Side-chain swaps in a minibinder against an MmcQ/YjbR family protein

The starting design was a 74-residue minibinder that laid its first helix across an MmcQ/YjbR family DNA-binding protein from Hyphomicrobiales, with a loop and its second strand meeting the target alongside. All structures and binding effects described here were computed, not measured.

Target sequence: MTPQDVRRIALALPEAIESQHLGRPEFRSGGKTFATLPDEQRVVLRLHHAQQERLVRIDPARFAPATGGFGQLGWTSLSLAGADEAALQEALKMAWRNVAPKSAIFRLRASV

Starting binder sequence: MSKAEEIIWRLYLMMETNVDAARDNPGLAEATIRRYKRLMRDVARRNGLRVEFGKQERDEDGHILMPYVRLVPQ

Structure prediction before any mutation:
């Protein structure tokens, strides 16, 4: 997967937008950041500790805690080279649900 | 991205994350914002820059949304 694939998948989520903050692409919903693209090799996802712990345990080849203190806050790195479409879709949706407004979550359920 | 921009971006994202974690404690959320704004201003000043913060807003549940941050020449 690539950063362009991340953009395509993230922006398909309800009320998700991309912003450039200090030169870094960020994906936001409801005014909160749920994913960032620090480089060409990974997407960093806003996850709860329990979500991070599970993903890192079951799939350590693709998931790791984010560096620089963010891992302690639940932020989790996903390798783009190791990810397929389905894994990236589920990971981005999980992060989006953690920040999305209730109205956006309802809309996603209604559209499926 | 400069070293200063990188440090300030990291401080901003940490601020957003910690403020959201304190969403049910407005006093703690406001104190957290003040702390991280001070840290970002200090980093910017040491690098000949000034930090500008956007409008502080609230989500539909009344929780504080972090203002956008911009670096400008001092």
């Amino acid at each position: 997967m690539t950063p362009q694939d991340v953009r395509r998948i993230a922006l398909a989520l309800p009320e998700a937008i991309e912003s450039q903050h200090l030169g870094r692409p960020e994906f936001r919903s409801g005014g909160k950041t749920f994913a960032t693209l620090p480089d060409e090799q990974r997407v960093v996802l806003r996850l709860h500790h329990a979500q991070q712990e599970r993903l890192v345990r079951i799939d350590p080849a693709r998931f790791a805690p984010a560096t620089g203190g963010f891992g302690q806050l639940g932020w989790t790195s996903l390798s783009l080279a190791g990810a397929d479409e389905a894994a990236l879709q589920e990971a981005l949706k999980m992060a989006w649900r953690n920040v999305a407004p209730k109205s956006a979550i309802f809309r996603l359920r209604a559209s499926v | 991205m400069s070293k200063a921009e990188e440090i300030i971006w990291r401080l901003y994202l940490m601020m957003e994350t910690n403020v959201d974690a304190a969403r049910d404690n407005p006093g703690l959320a406001e104190a957290t914002i003040r702390r991280y704004k001070r840290l970002m201003r200090d980093v910017a000043r040491r690098n000949g820059l000034r930090v500008e913060f956007g409008k502080q807003e609230r989500d539909e549940d009344g929780h504080i949304l972090m203002p956008y941050v911009r670096l400008v020449p001092q």

Along the binder's helix, Trp9, Leu13 and Met14 rested on a largely nonpolar surface that included target Leu22, Phe70 and Trp75. Farther along, binder Glu16 and Asp20 faced a basic cluster formed by target Arg28, Lys32 and Arg46. Binder Tyr68, Val69 and Leu71 ran beside the target's stretch from Gln20 to Leu22. Each mutant was made from the running best, initially this design, and compared with it.

With Asp20Gly, predicted affinity fell sharply. The helical aspartate had lain against target Lys32 and formed salt bridges with Lys32 and Arg46, whereas the mutant could not be placed reliably on the target. Glycine has no side chain and tends to destabilize helices, so either lost contact or a looser helix could have been responsible.

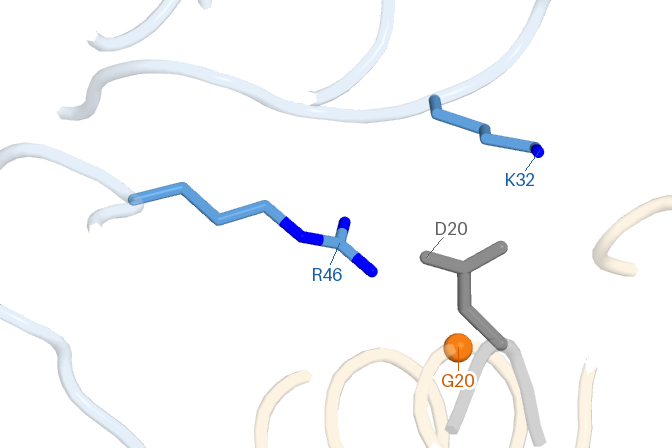
Asp20Gly laid onto the earlier design's pose near target Lys32 and Arg46, with the old side chain in gray, the new residue in orange and target residues in blue. Only one of the repeated predictions is pictured each time, with dashes for its possible hydrogen bonds; a bond that most other predictions lack is treated as absent in the text.

The Leu13Tyr mutant underperformed the starting design in silico by a wide margin. From the middle of the helix, leucine had nestled among target Thr33, Phe70 and Trp75, and with tyrosine no dependable bound arrangement emerged. The site probably could not accommodate a longer, rigid ring tipped with a polar hydroxyl.

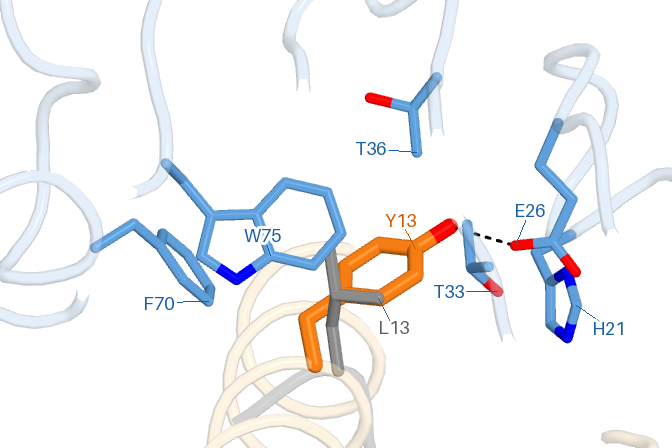
Leu13Tyr among target residues including Thr33, Phe70 and Trp75.

Tyr68Arg raised predicted affinity greatly and became the running best. In the loop before the binder's second strand, tyrosine had hydrogen-bonded to the backbone of target Gln20 and leaned on His21. Arginine did the same while adding a salt bridge to target Glu26 and contact with Arg28. The new charge pair seemed to outweigh both the nearby positive charge of Arg28 and the loss of some packing by binder Ile8, Leu13 and Val69.

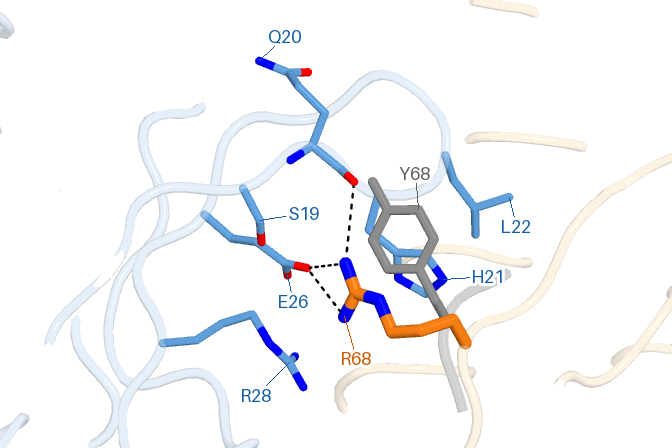
Tyr68Arg with target Gln20, His21, Glu26 and Arg28.

Predicted affinity rose with Arg10Glu, and this helix swap was carried forward too. Old and new side chains alike rested on target Phe70. Elsewhere, binder Leu13 traded contact with target Thr33 for Trp75, and salt bridges from binder Glu6 to target Arg24 and from binder Glu16 to target Arg28 disappeared. These changes did not readily explain the gain, although removing a positive charge may have suited a target face rich in basic residues.

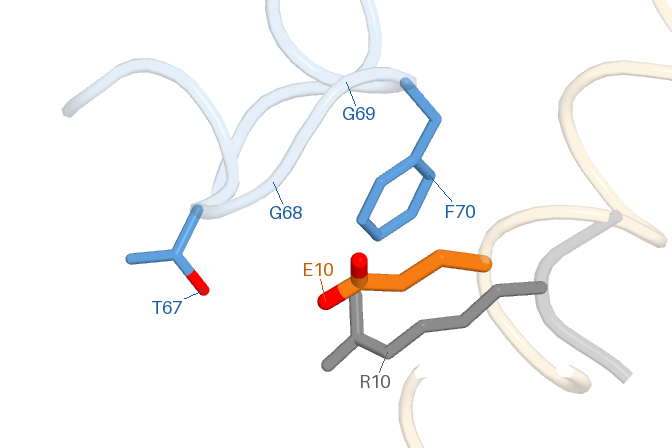
Arg10Glu beside target Thr67, Gly68, Gly69 and Phe70.

Asn18Arg left predicted affinity about where it was and was not kept. The helical asparagine had only grazed target Leu73, while the longer arginine settled against it. Extra contact at the edge of an interface can be worth little, perhaps because holding a flexible side chain still has a cost of its own.

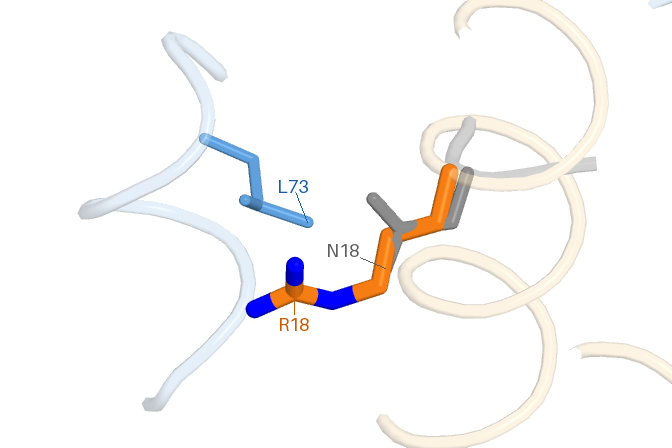
Asn18Arg next to target Leu73.

In silico, the Glu57Lys mutant performed on a par with the running best, which stayed in place. Neither residue at this loop position made lasting contact with the target. Binder Leu13 regained target Thr33 and binder Glu16 regained its bridge to target Arg28, without net benefit. The reversed charge probably sat too far from the target to matter.

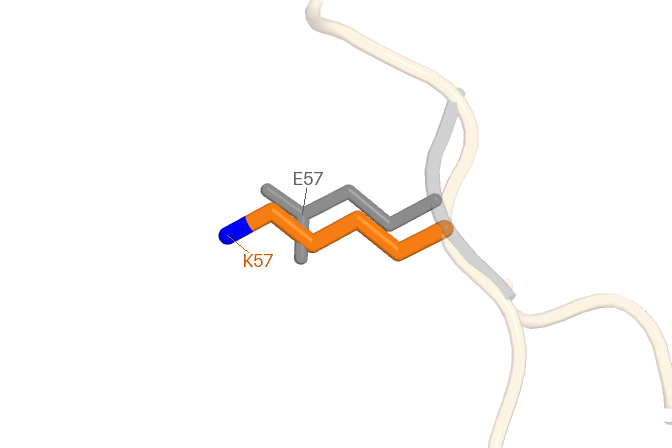
Glu57Lys, with no target residue close enough to be drawn.

Thr17Trp lowered predicted affinity. On the binder's helix, threonine had touched target Leu73 and hydrogen-bonded to Trp75. Tryptophan spread across target Arg46, Leu73 and Trp75 but gave up that bond, and contacts gained by binder Asp59 and Glu60 did not compensate. A small polar side chain apparently fitted this spot better than a broad ring.

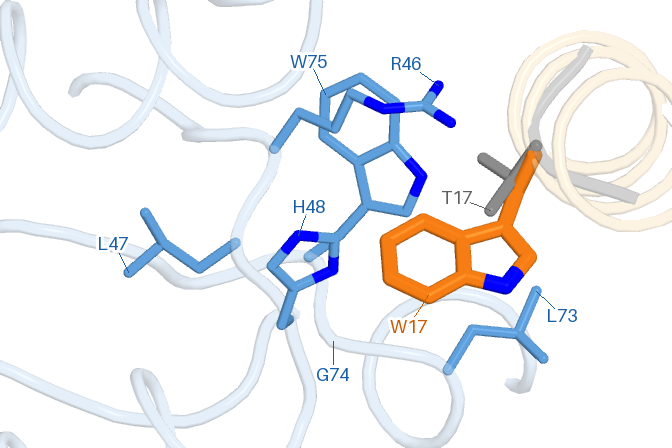
Thr17Trp with target residues including Arg46, Leu73 and Trp75.

Predicted affinity held steady with Val69Ser, so valine was retained. The backbone of this strand residue hydrogen-bonded to target His21 in either version. Serine exchanged valine's packing on target Leu22 for a further hydrogen bond to His21, while binder Asp59 gained a bridge to target Lys32 and binder Arg68 lost a bond to target Ser19. The trades may have cancelled out, with the backbone bond unaffected by the choice of side chain.

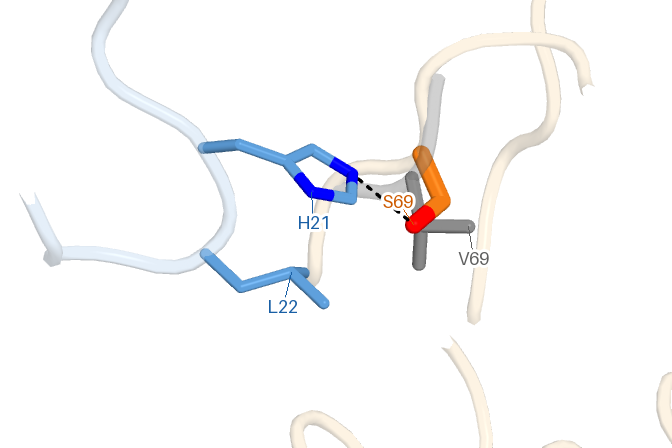
Val69Ser alongside target His21 and Leu22.

The Leu71Gly swap caused a steep fall in predicted affinity. Leucine, on the binder's second strand, had sat against target Leu22, and without it the modelled complex became uncertain. Glycine removed a nonpolar contact and may also have made the strand too flexible, but this mutant could not separate those effects.

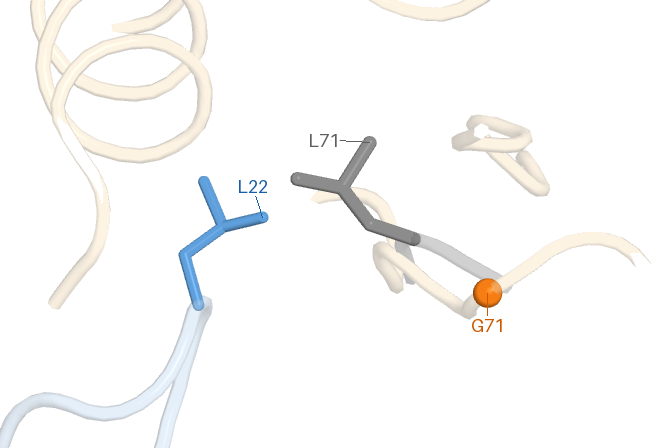
Leu71Gly laid onto the earlier design's pose, with target Leu22.

Asp20Tyr made no appreciable difference to predicted affinity and was set aside. Tyrosine still lay against target Lys32 but lost the salt bridges to Lys32 and Arg46, while binder Asp59 picked up a bridge to Lys32. Read together with the glycine mutant, this suggested that position 20 needed a side chain for packing or helix stability more than it needed a negative charge.

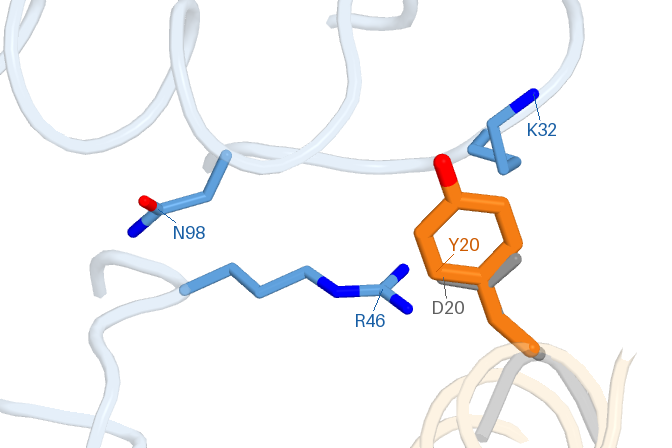
Asp20Tyr near target Lys32, Arg46 and Asn98.

The Met15Ala mutant far outperformed the running best in silico and took its place. Neither methionine nor alanine at this helix position engaged the target consistently. Around it, however, binder Leu13 regained target Thr33, and salt bridges formed from binder Glu16 to target Arg28 and from binder Asp59 to target Lys32. Small, helix-favoring alanine may have helped the binder settle into its bound shape. The same contacts had appeared in mutants with no benefit, so they could not fully explain the gain.

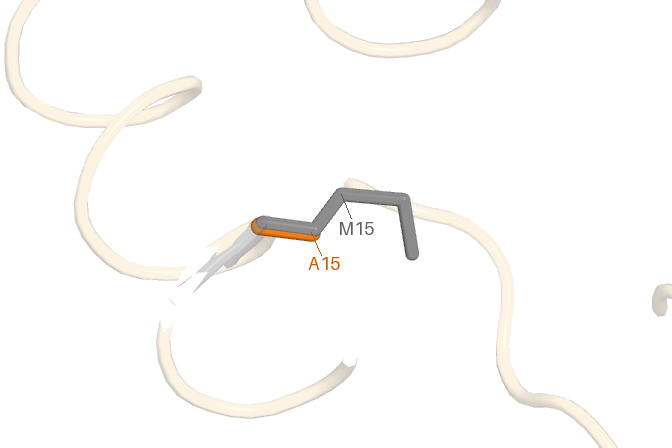
Met15Ala, with no target residue near enough to be shown.

Predicted affinity fell with Glu16Tyr. The helical glutamate had formed salt bridges with target Arg28 and Arg46, lain against Lys32 and Thr33, and hydrogen-bonded to the side chain and backbone of Thr33. Tyrosine kept only the Thr33 packing and backbone bond, and binder Trp9, Leu13 and Arg68 also lost some contact. Despite new packing by binder Glu10 and Asp20, a neutral ring seemed a poor substitute for a carboxylate within this basic cluster.

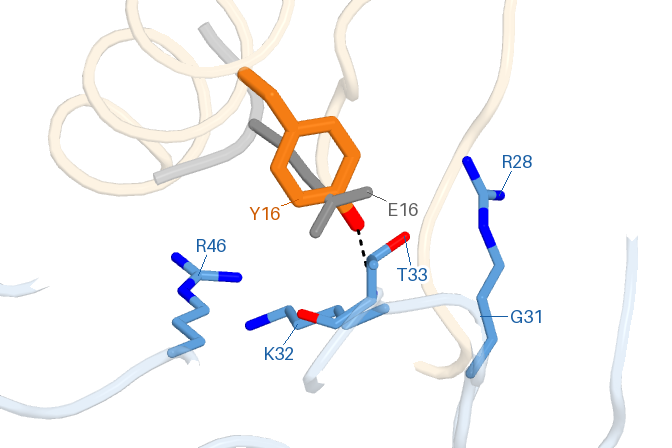
Glu16Tyr with target Arg28, Lys32, Thr33 and Arg46.

Leu65Pro underperformed in silico. The loop leucine had covered target Gly31 and Lys32, whereas proline had no stable hold on the target. Nearby, binder Asp59 lost its bridge to target Lys32 and binder Glu60 came away from target Pro101. Proline's shorter reach and constrained backbone probably disturbed the way the whole loop met the target.

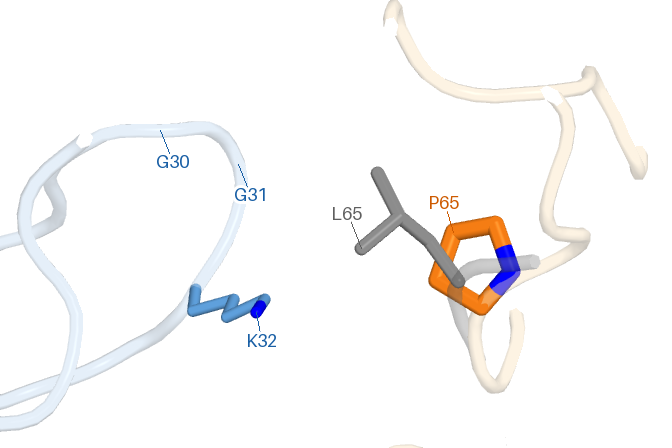
Leu65Pro beside target Gly30, Gly31 and Lys32.

After the Glu60His swap, predicted affinity was essentially unchanged, and glutamate stayed. Histidine preserved this loop position's contact with target Pro101 but dropped the hydrogen bond to Ser103. That bond apparently contributed little, as is common where water can take the place of a lost partner.

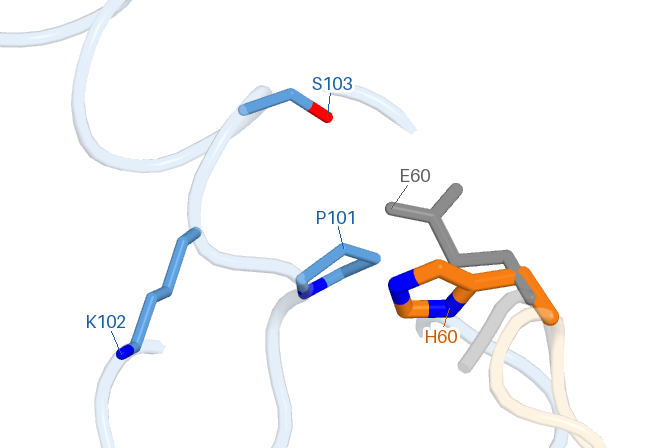
Glu60His near target Pro101, Lys102 and Ser103.

Thr17Glu brought predicted affinity down. Glutamate maintained the contact with target Leu73 and the hydrogen bond to Trp75, and also reached Arg46 without forming a salt bridge. The contacts alone did not account for the decline. Since tryptophan had also reached Arg46 and fared worse, the site may have favored threonine for its compact size.

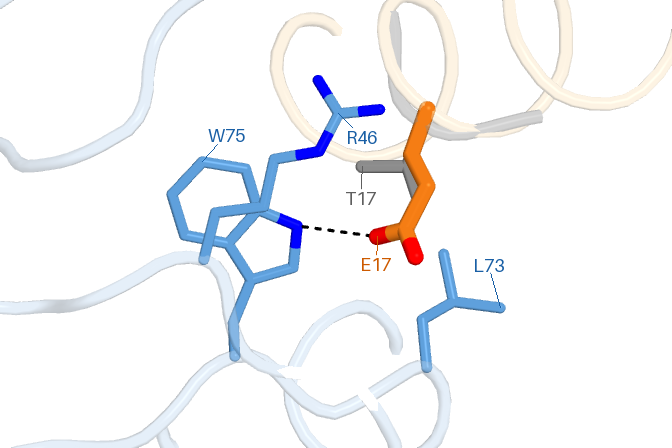
Thr17Glu with target Arg46, Leu73 and Trp75.

The Arg70Met mutant roughly matched the running best in silico and was not adopted. Although its strand neighbors, binder Val69 and Leu71, touched the target, position 70 made no persistent contact with either side chain. Side chains alternate direction along a strand, which plausibly kept this one out of the interface.

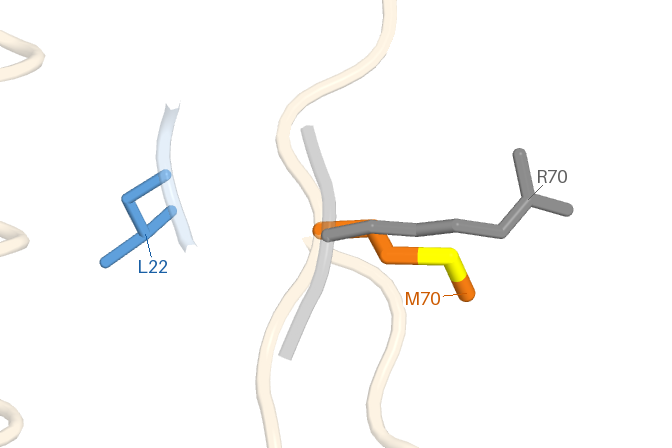
Arg70Met in the vicinity of target Leu22.

With Glu10Ile, predicted affinity stayed level, and the running best kept its glutamate. Isoleucine rested on target Phe70 just as glutamate and arginine had. Because a neutral side chain served as well as an acidic one, the earlier gain at this position more likely came from removing arginine than from adding a negative charge.

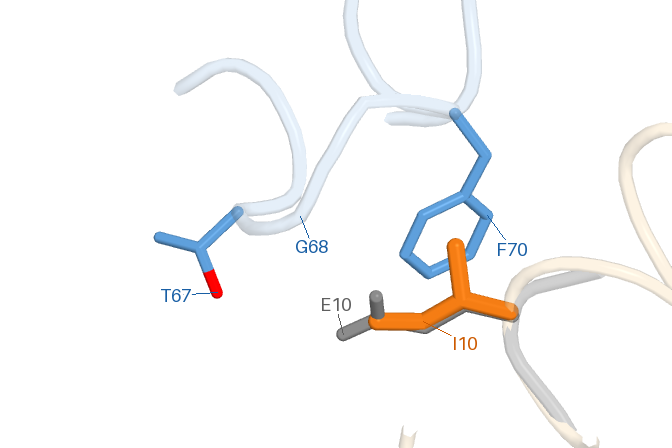
Glu10Ile beside target Thr67, Gly68 and Phe70.

Leu13Pro reduced predicted affinity. Proline still met target Phe70 and Trp75 but no longer reached Thr33. Binder Trp9, Arg68 and Leu71 lost contacts with target Thr36, Ser19 and Leu22, respectively, although binder Glu6 regained its bridge to target Arg24. Proline cannot donate a helical backbone hydrogen bond, so it may have distorted the helix as well as underfilling a site where tyrosine had seemed too large.

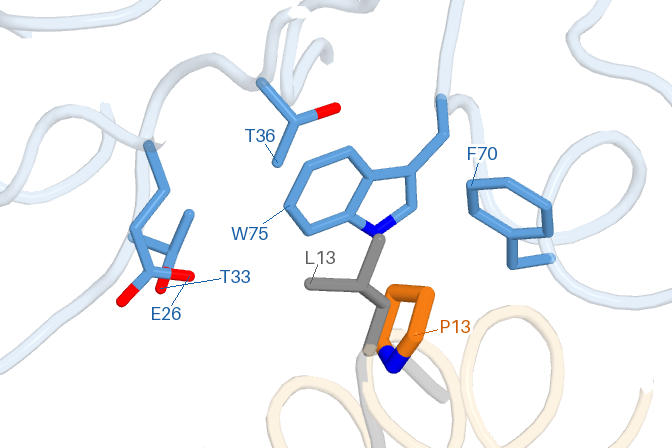
Leu13Pro among target Thr33, Thr36, Phe70 and Trp75.

The best design overall was Arg10Glu+Met15Ala+Tyr68Arg. It far outperformed the starting design in silico, and its interface was predicted with confidence.

Final binder sequence: MSKAEEIIWELYLMAETNVDAARDNPGLAEATIRRYKRLMRDVARRNGLRVEFGKQERDEDGHILMPRVRLVPQ

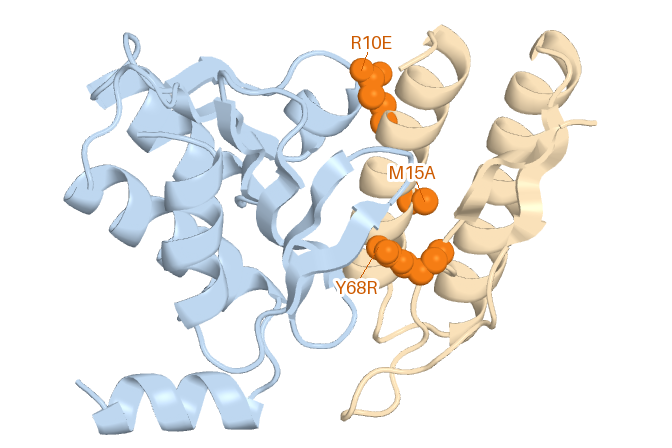
The final complex, with the target in pale blue, the binder in pale orange and the side chains of Arg10Glu+Met15Ala+Tyr68Arg as orange spheres.

Against this target, the predictions favored a helix presenting leucine at position 13 to target Thr33, Phe70 and Trp75, glutamate at 16 to target Arg28 and Arg46, and a compact threonine at 17 to target Leu73 and Trp75. Position 20 did well with aspartate or tyrosine against target Lys32. Beside the helix, they favored arginine at 68, within reach of target Glu26, and leucines at 65 and 71, covering target Gly31 and Lys32 on one side and Leu22 on the other. Alanine was preferred to methionine at 15, away from direct contact, and glutamate or isoleucine suited position 10 better than arginine.

Binder positions 18, 57, 60, 69 and 70 tolerated the swaps tried without predicted gain. The changes to avoid, by these predictions, were glycine at 20 or 71, proline at 13 or 65, tyrosine at 13 or 16, and larger side chains at 17.